Mutating an antibody Fv against a bacterial OGFr domain protein

The target is the opioid growth factor receptor (OGFr) conserved domain-containing protein from Marinicauda pacifica.

Target sequence: MLTLGQNEEACVSALLEFLEGEGLPGHGLTIDEILASSNDQLERDHQFIQWVFPNRQPSRFNWSAPVLTEAEIEGICQSGVAAVYLRRALARMRKFYSETDAWMAPKDHNHLRITRILEAAALLLGIDEARRFLHFVEERVSNGETPVS

Starting Fv, numbered sequentially along each chain: VH: QVQLVQSGAEVKKPGSSVKVSCKASGGTFSNDWFSWVRQAPGQGLEWMGWIYTGDGETNYAQKFQGRVIITADESSNTAYMELNSLKSEDTAVYYCAKDLNKKKRKKGKVDFDYNIIWGQGTMVTVSS VL: DIVLTQTPLSLPVSLGDQASISCRSSQSLNFLGLFTFFHWYLQKPGQSPKLLIYKRPNYFSGVPDRFSGSGSGTDFTLKISRVEAEDLGVYFCSQDNVLEVGTFGAGTKLELK

Folding the sequences together gives this model.
């Protein structure tokens, strides 16, 4: 016999609270503070990407990194506040990738970050949002490369 | 001029482990990609996995998942590959490799000189 | 996993011949140029492999003009316009990206007839 209260409790998590503007457990930074960070700070920060753009994959080196559950995906998808923050995070990352160019090297750790951003956007905001971000990246790469003969 | 110098040849028994080192010299050891590749005698090349030294993230080929551990020590400029539960099929030369990127700028655009440099190889022989 | 199929596995030549080596990928390699790179390596006996060419038109410094690479998607070709003794060895194609561990073709041995 299922009760009505169980699903309400399952949607509350540290990850959802963070995506709604609360600070990280133990760390204290809010998503607002992370998105206000400089390009250099975002490049060096190895933790923010896993909280701002979570997916179903565990991190080998950040054991506190969240791993999305199906209940969390549902809760985040139903949160208008989280959607606003996620869209702002996408805009911040577009700004980062438009203002920097080191990531366009043949191999760069930002290729992993971009993949995670696309996965989270598809899961949490929908495929159209992910395709828009992908199109931005593809356009930036095409304009940033010059054939040398 | 960046060079990769690997540890010496090893002879191991089945069931044991080996840890091969790869020391980078002549440059900086940060935010770099190190890969491990092996080549059994008379055979082709086989990627084993990589590490990104900026955050320590690794990825391993499916064949080696659960048996290989790739690490890096920034203080000694050294990457390591440990292969556990050795079998005779693991007899091979083990190479480390490092990506090199040099940014070039042209008016309005950016490009890169890209290379991969390789260590000299480490022979690991697994026999009883 | 992306499988790279090289043909031929052995290519006997005379010095001065034109040589052509093919590599076919099981999946298209054109998805986001940043995430997947195609390479050609030469390995001489007793030596580590050396990068000859990657997919973009940029060449490693010191690669002779007689080497050229072409192809996109699934089909890639390395051509040598006039084979010299220093060109003998085993040629490997390879693909690499940060999402998965890369793969190699089985190799093509360029050898004298």
């Amino acid at each position: 016999m299922l009760t009505l209260g169980q699903n309400e409790e399952a949607c509350v998590s540290a990850l959802l609270e963070f995506l709604e503007g609360e600070g990280l457990p133990g760390h204290g930074l809010t998503i607002d503070e992370i998105l206000a960070s400089s390009n250099d700070q975002l490049e060096r920060d190895h933790q923010f990407i896993q909280w701002v753009f979570p997916n179903r994959q565990p991190s080998r080196f950040n054991w506190s990194a969240p791993v999305l559950t199906e209940a969390e995906i549902e809760g985040i998808c139903q949160s208008g506040v989280a959607a606003v923050y996620l869209r702002r995070a996408l805009a911040r990352m577009r700004k980062f990738y438009s203002e920097t160019d080191a990531w366009m090297a043949p191999k760069d750790h930002n290729h992993l970050r971009i993949t995670r951003i696309l996965e989270a956007a598809a899961l949490l905001l929908g495929i159209d949002e992910a395709r828009r971000f992908l199109h931005f990246v593809e356009e930036r790469v095409s304009n940033g490369e010059t054939p040398v003969s | 001029q960046v060079q990769l110098v690997q540890s010496g040849a090893e002879v191991k028994k089945p069931g044991s482990s080996v840890k091969v080192s790869c020391k980078a010299s002549g440059g900086t050891f940060s935010n770099d990609w190190f890969s491990w590749v092996r080549q059994a005698p008379g055979q082709g090349l086989e990627w084993m996995g990589w590490i990104y030294t900026g955050d320590g993230e690794t990825n391993y080929a499916q064949k080696f998942q659960g048996r290989v551990i790739i690490t890096a020590d920034e203080s000694s400029n050294t990457a390591y590959m440990e292969l556990n539960s050795l079998k005779s099929e693991d007899t091979a030369v083990y190479y480390c490799a490092k990506d090199l990127n040099k940014k070039k700028r042209k008016k309005g655009k950016v490009d890169f000189d890209y290379n991969i440099i390789w260590g000299q190889g480490t022979m690991v022989t697994v026999s009883s | 996993d992306i499988v790279l199929t090289q043909t031929p596995l052995s290519l006997p030549v005379s010095l001065g011949d034109q040589a052509s080596i093919s590599c076919r990928s099981s999946q298209s390699l054109n998805f986001l140029g940043l995430f997947t790179f195609f390479h050609w390596y030469l390995q001489k006996p007793g030596q580590s492999p050396k990068l000859l060419i990657y997919k973009r038109p940029n060449y490693f410094s010191g690669v002779p003009d007689r080497f050229s690479g072409s192809g996109s998607g699934t089909d890639f070709t390395l051509k040598i316009s006039r084979v010299e003794a220093e060109d003998l060895g085993v040629y490997f194609c390879s693909q690499d990206n940060v999402l998965e561990v890369g793969t190699f073709g089985a190799g093509t041995k360029l050898e004298l007839k």

All structures and outcomes here are computed, so every statement about binding is a prediction from a modeled interface and not a measurement.

The first trial is light V98N, in CDR-L3, where the valine rests against the target's K107, H111 and L112. Predicted affinity is essentially unchanged, and the starting design remains the current lead. The asparagine only grazes the target's H111, L112 and T115, so the valine's snug fit appears dispensable.

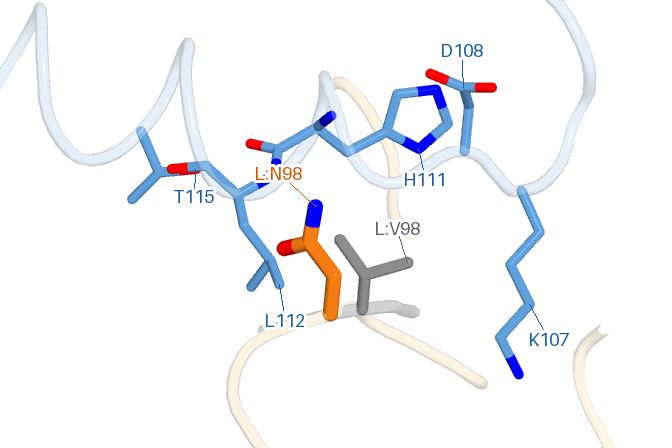
Light V98N near the target's K107, H111, L112 and T115, with the old side chain gray, the new one orange and target residues blue. Each close-up shows one of several predicted models, with close polar atoms joined by dashes; the text counts only contacts that most of the models share.

Next, heavy D99N is paired with light P57W. The CDR-H3 aspartate forms a salt bridge with the target's K107, while the CDR-L2 proline has no lasting contact. The calculation disfavors the pair, and it is dropped. The variant cannot be placed reliably on the target. Losing the charge opposite the lysine is a plausible cause, but so is replacing a rigid proline with a bulky ring.

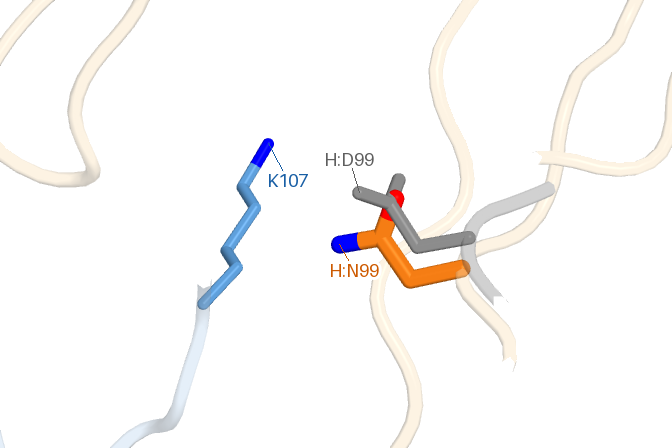
Heavy D99N and the target's K107.

Heavy Y114L changes a CDR-H3 tyrosine that lies against the target's P106. This is expected to reduce affinity greatly, so the tyrosine stays. No dependable binding arrangement emerges. Aromatic rings stack well on proline, and a branched leucine probably cannot supply that flat surface or support the loop in the same way.

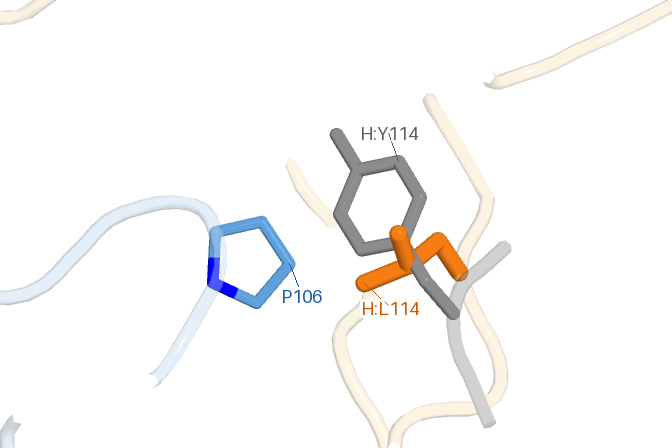
Heavy Y114L and the target's P106.

The fourth trial combines heavy D99S/D111S with light P57F. Of the old residues, only heavy D99 steadily engages the target, through K107. The set is predicted to destabilize the complex and is discarded, again with the binding geometry uncertain. Like the second trial, it both removes the salt bridge and puts an aromatic at light 57, so the two explanations remain entangled.

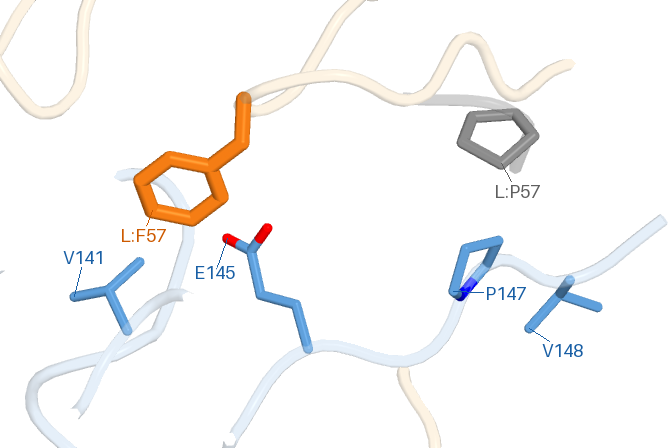
Light P57F, with the variant laid onto the earlier design's pose, near the target's V141, E145, P147 and V148.

Heavy G56L/D111R alters a CDR-H2 glycine that brushes the target's F61 and a CDR-H3 aspartate with no consistent partner. The calculation is indifferent, and the current lead stands. The leucine still only brushes F61, the arginine skims the target's P147, and heavy W50 picks up the target's L112. Tolerance of both added bulk and a charge reversal suggests that these positions are peripheral.

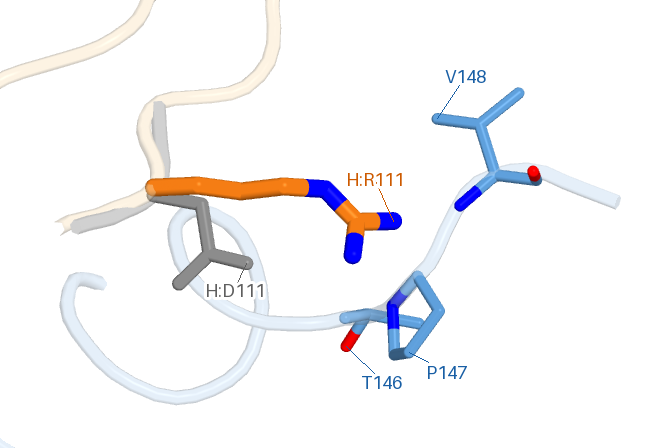
Heavy D111R near the target's T146, P147 and V148.

In light G33Q/D96E, the CDR-L1 glycine has no regular target contact, and the CDR-L3 aspartate is salt-bridged to the target's K107. The pair is expected to enhance affinity and becomes the current lead. The glutamine stays clear of the target, the glutamate meets K107 only lightly in this model, and heavy F112 gains the target's A102. The loops may settle differently, but these contacts do not really explain the gain or assign it to either mutation.

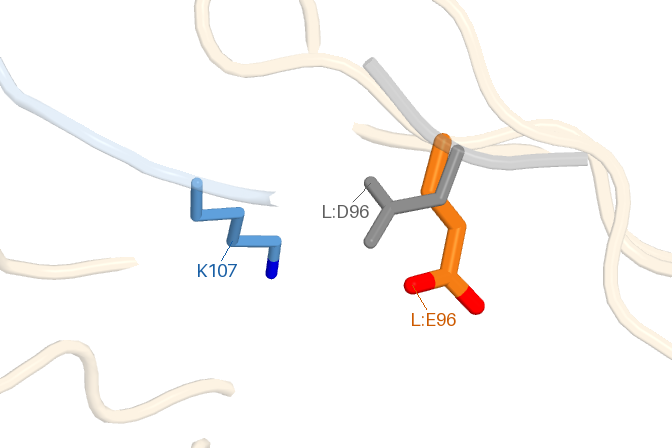
Light D96E and the target's K107.

The seventh trial is light L34I/V98G/L99D. L34 sits on the target's V137, E138 and V141, V98 on its K107, H111 and L112, and L99 on its T115. Together the mutations are expected to hurt, and none is kept. The isoleucine preserves its neighbors, the glycine scarcely reaches the target's L112, and the aspartate shifts onto that leucine. Heavy N59 also loses a hydrogen bond to the target's R60, though some packing appears elsewhere. A charge against a hydrophobic side chain, next to the gap left by glycine, could account for the cost.

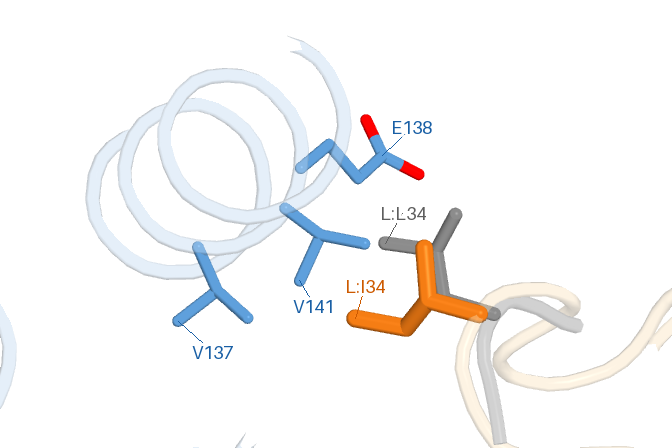
Light L34I against the target's V137, E138 and V141.

Heavy T58N/Y114L then comes with light L34F. Heavy T58 has a backbone hydrogen bond to the target's R60, heavy Y114 covers its P106, and light L34 meets its V137, E138 and V141. The calculation strongly disfavors this set, which yields no trustworthy placement and is set aside. Y114L was similarly damaging alone, so it could explain everything, and we learn little about the other two mutations.

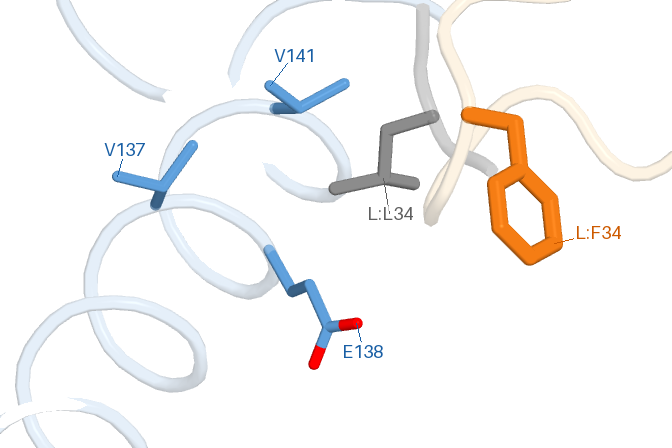
Light L34F near the target's V137, E138 and V141.

Heavy N101D swaps an amide for an acid at a CDR-H3 position touching the target's A105. It is predicted to destabilize the complex, so the asparagine is retained. The aspartate makes only glancing contact with the target's A105 and K107, without a salt bridge. The shapes are nearly identical, so the likely problem is a charge that is costly to shield from water, or the loss of the amide's hydrogen bond donor.

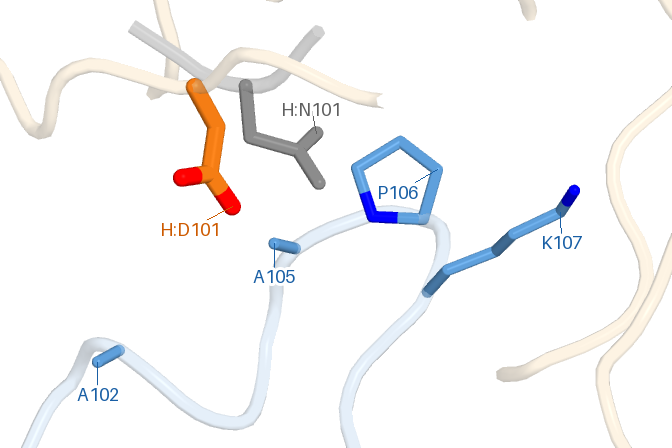
Heavy N101D beside the target's A102, A105, P106 and K107.

The tenth trial joins heavy W33F to light F60A/L99N. The CDR-H1 tryptophan lies across the target's K107, D108 and H109, light F60 has no stable contact, and light L99 touches the target's T115. The calculation favors the combination, making it the current lead. The phenylalanine keeps the tryptophan's partners and adds the target's L112, which heavy W50 also reaches. Light N99 hydrogen-bonds to T115, while A60 stays off the target. A closer-fitting ring and a polar partner for the threonine may outweigh the contacts lost at the target's R60 and V141, though no mutation is tested alone.

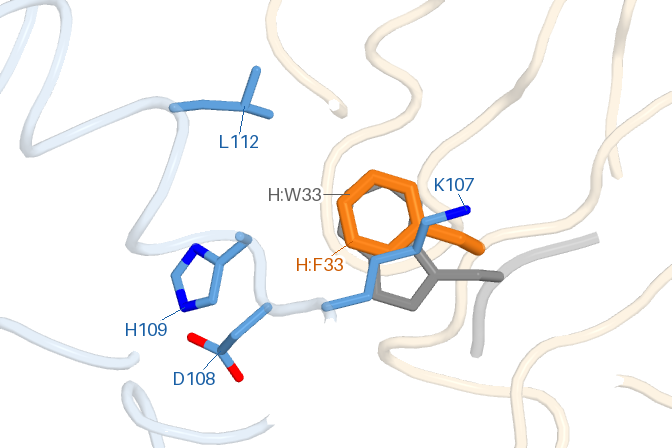
Heavy W33F against the target's K107, D108, H109 and L112.

Light N58G/N99D changes a CDR-L2 asparagine with no persistent contact and the asparagine bonded to the target's T115. Affinity is expected to fall, and the current lead is unchanged. The aspartate still touches T115 but loses the hydrogen bond, the glycine makes no contact, and light L34 slides from the target's V137 to V141. Both variants carrying light D99 have fared worse, which suggests that a neutral residue suits this spot, although each included other mutations.

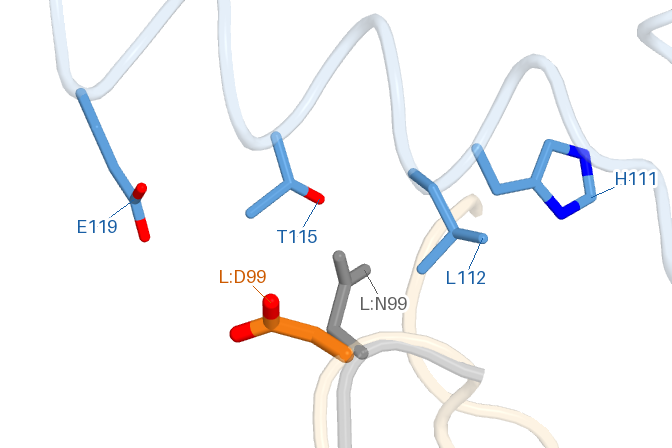
Light N99D near the target's H111, L112, T115 and E119.

Heavy E57F replaces a CDR-H2 glutamate that leans on the target's F61. The mutation is expected to hurt and is not carried forward. The new ring contacts the target's L112 instead. Heavy N31 gains a hydrogen bond to the target's H46, but heavy D55 loses the target's F61 and light L34 loses its V137. The new hydrophobic contact apparently does not pay for disturbing the fit around F61.

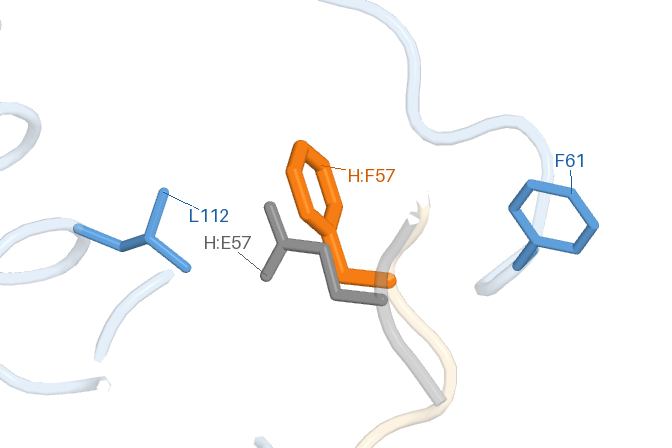
Heavy E57F with the target's F61 and L112.

Light F31E/F37L changes two CDR-L1 phenylalanines, the first without a steady partner and the second against the target's P106. This pair is predicted to stabilize the complex and takes over as the current lead. The glutamate remains off the target, and the leucine keeps P106. Heavy G108 gains a backbone hydrogen bond with the target's T146, which heavy V110 now also touches. The benefit may therefore come indirectly, through how CDR-H3 sits, and could stem from either mutation.

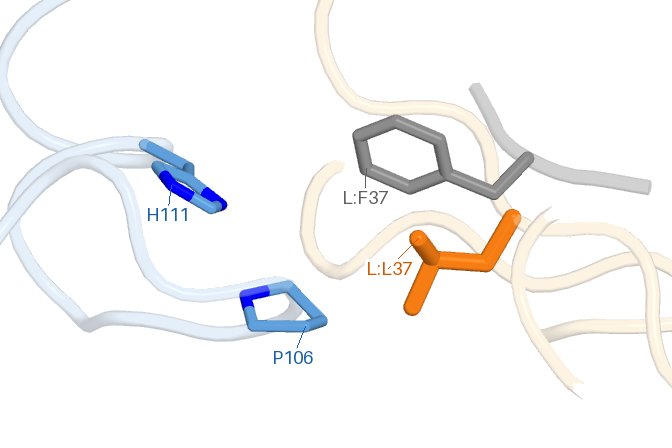
Light F37L near the target's P106 and H111.

In heavy F33M/D55Y, the phenylalanine spans the target's K107, D108, H109 and L112, and the CDR-H2 aspartate rests on its H46. The result is disfavored by the calculation, so both are left behind. The tyrosine keeps H46 and hydrogen-bonds to the target's H109 and E43 backbone, and neighboring residues add packing. The methionine, however, holds only K107. Losing the broad aromatic face at heavy 33 plausibly outweighs those additions, but the tyrosine cannot be judged separately.

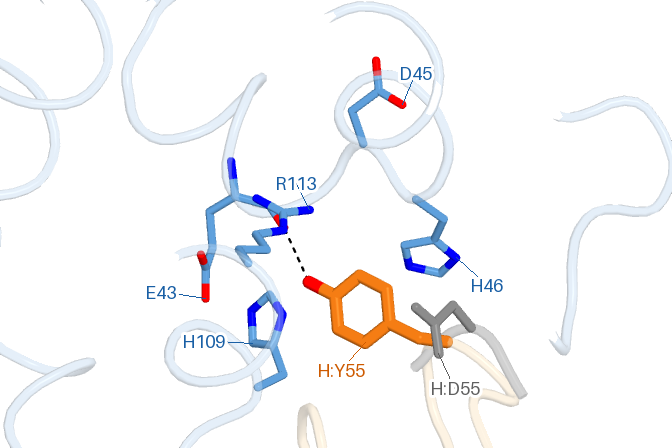
Heavy D55Y near the target's E43, D45, H46, H109 and R113.

Heavy D55N changes that same aspartate on the target's H46, with no accompanying mutation. It is expected to help and becomes the current lead. The asparagine touches both H46 and the target's F61. Heavy E57 meets F61 too, and heavy N59 meets the target's R60, while heavy V110 lets go of T146. Removing the charge probably lets CDR-H2 settle more easily against these rings, near the target's acidic E43 and D45.

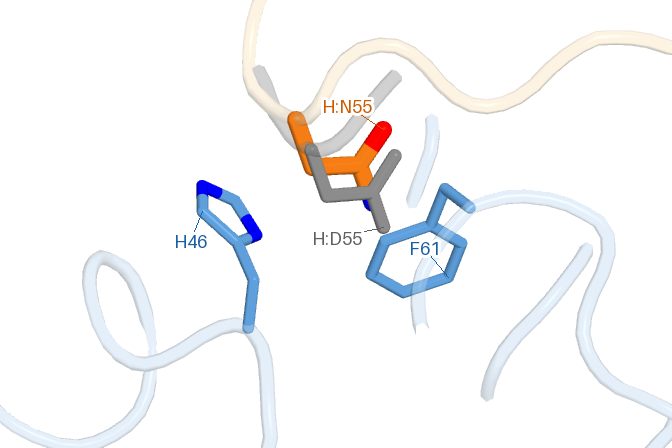
Heavy D55N against the target's H46 and F61.

That variant is the best overall, with a confidently modeled interface and much stronger predicted binding than the start. It carries heavy W33F/D55N and light F31E/G33Q/F37L/F60A/D96E/L99N.

Final sequence: VH: QVQLVQSGAEVKKPGSSVKVSCKASGGTFSNDFFSWVRQAPGQGLEWMGWIYTGNGETNYAQKFQGRVIITADESSNTAYMELNSLKSEDTAVYYCAKDLNKKKRKKGKVDFDYNIIWGQGTMVTVSS VL: DIVLTQTPLSLPVSLGDQASISCRSSQSLNELQLFTLFHWYLQKPGQSPKLLIYKRPNYASGVPDRFSGSGSGTDFTLKISRVEAEDLGVYFCSQENVNEVGTFGAGTKLELK

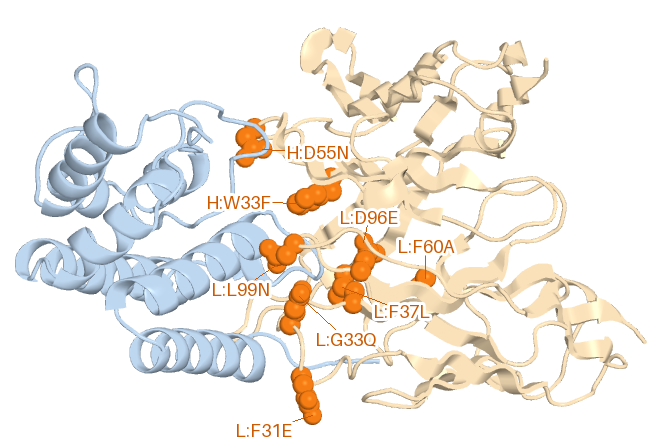
The whole final complex, with the target pale blue, the binder pale orange and side chains that differ from the start as orange spheres.

The predictions favor a binder centered on the target's A105 to L112 stretch. Its P106 is covered by heavy F112 and Y114 and light L37. The tyrosine has the clearest case for staying aromatic, whereas leucine serves at light 37. The target's K107 pairs with acids at heavy 99 and light 96, both salt-bridged in the final model, and its backbone hydrogen-bonds to heavy N101. An aromatic at heavy 33 covers the target's K107 to H109 and L112.

Around that center, the predictions favor neutral amides at heavy 55, facing the target's H46 and F61, and probably at light 99, facing its T115. Light L34 and F35 supply hydrophobic contact around the target's V137, V141 and I114, while heavy K103 and V110 hold its D101 and G144. Heavy F112, K103 and V110 and light F35 are never varied, so their roles rest on modeled contacts alone.

The calculation argues against leucine at heavy 114, aspartate at heavy 55 or 101, and phenylalanine at heavy 57. With less certainty, because they come only in combinations, it also argues against neutralizing heavy D99, aromatics at light 57, methionine at heavy 33 and aspartate at light 99.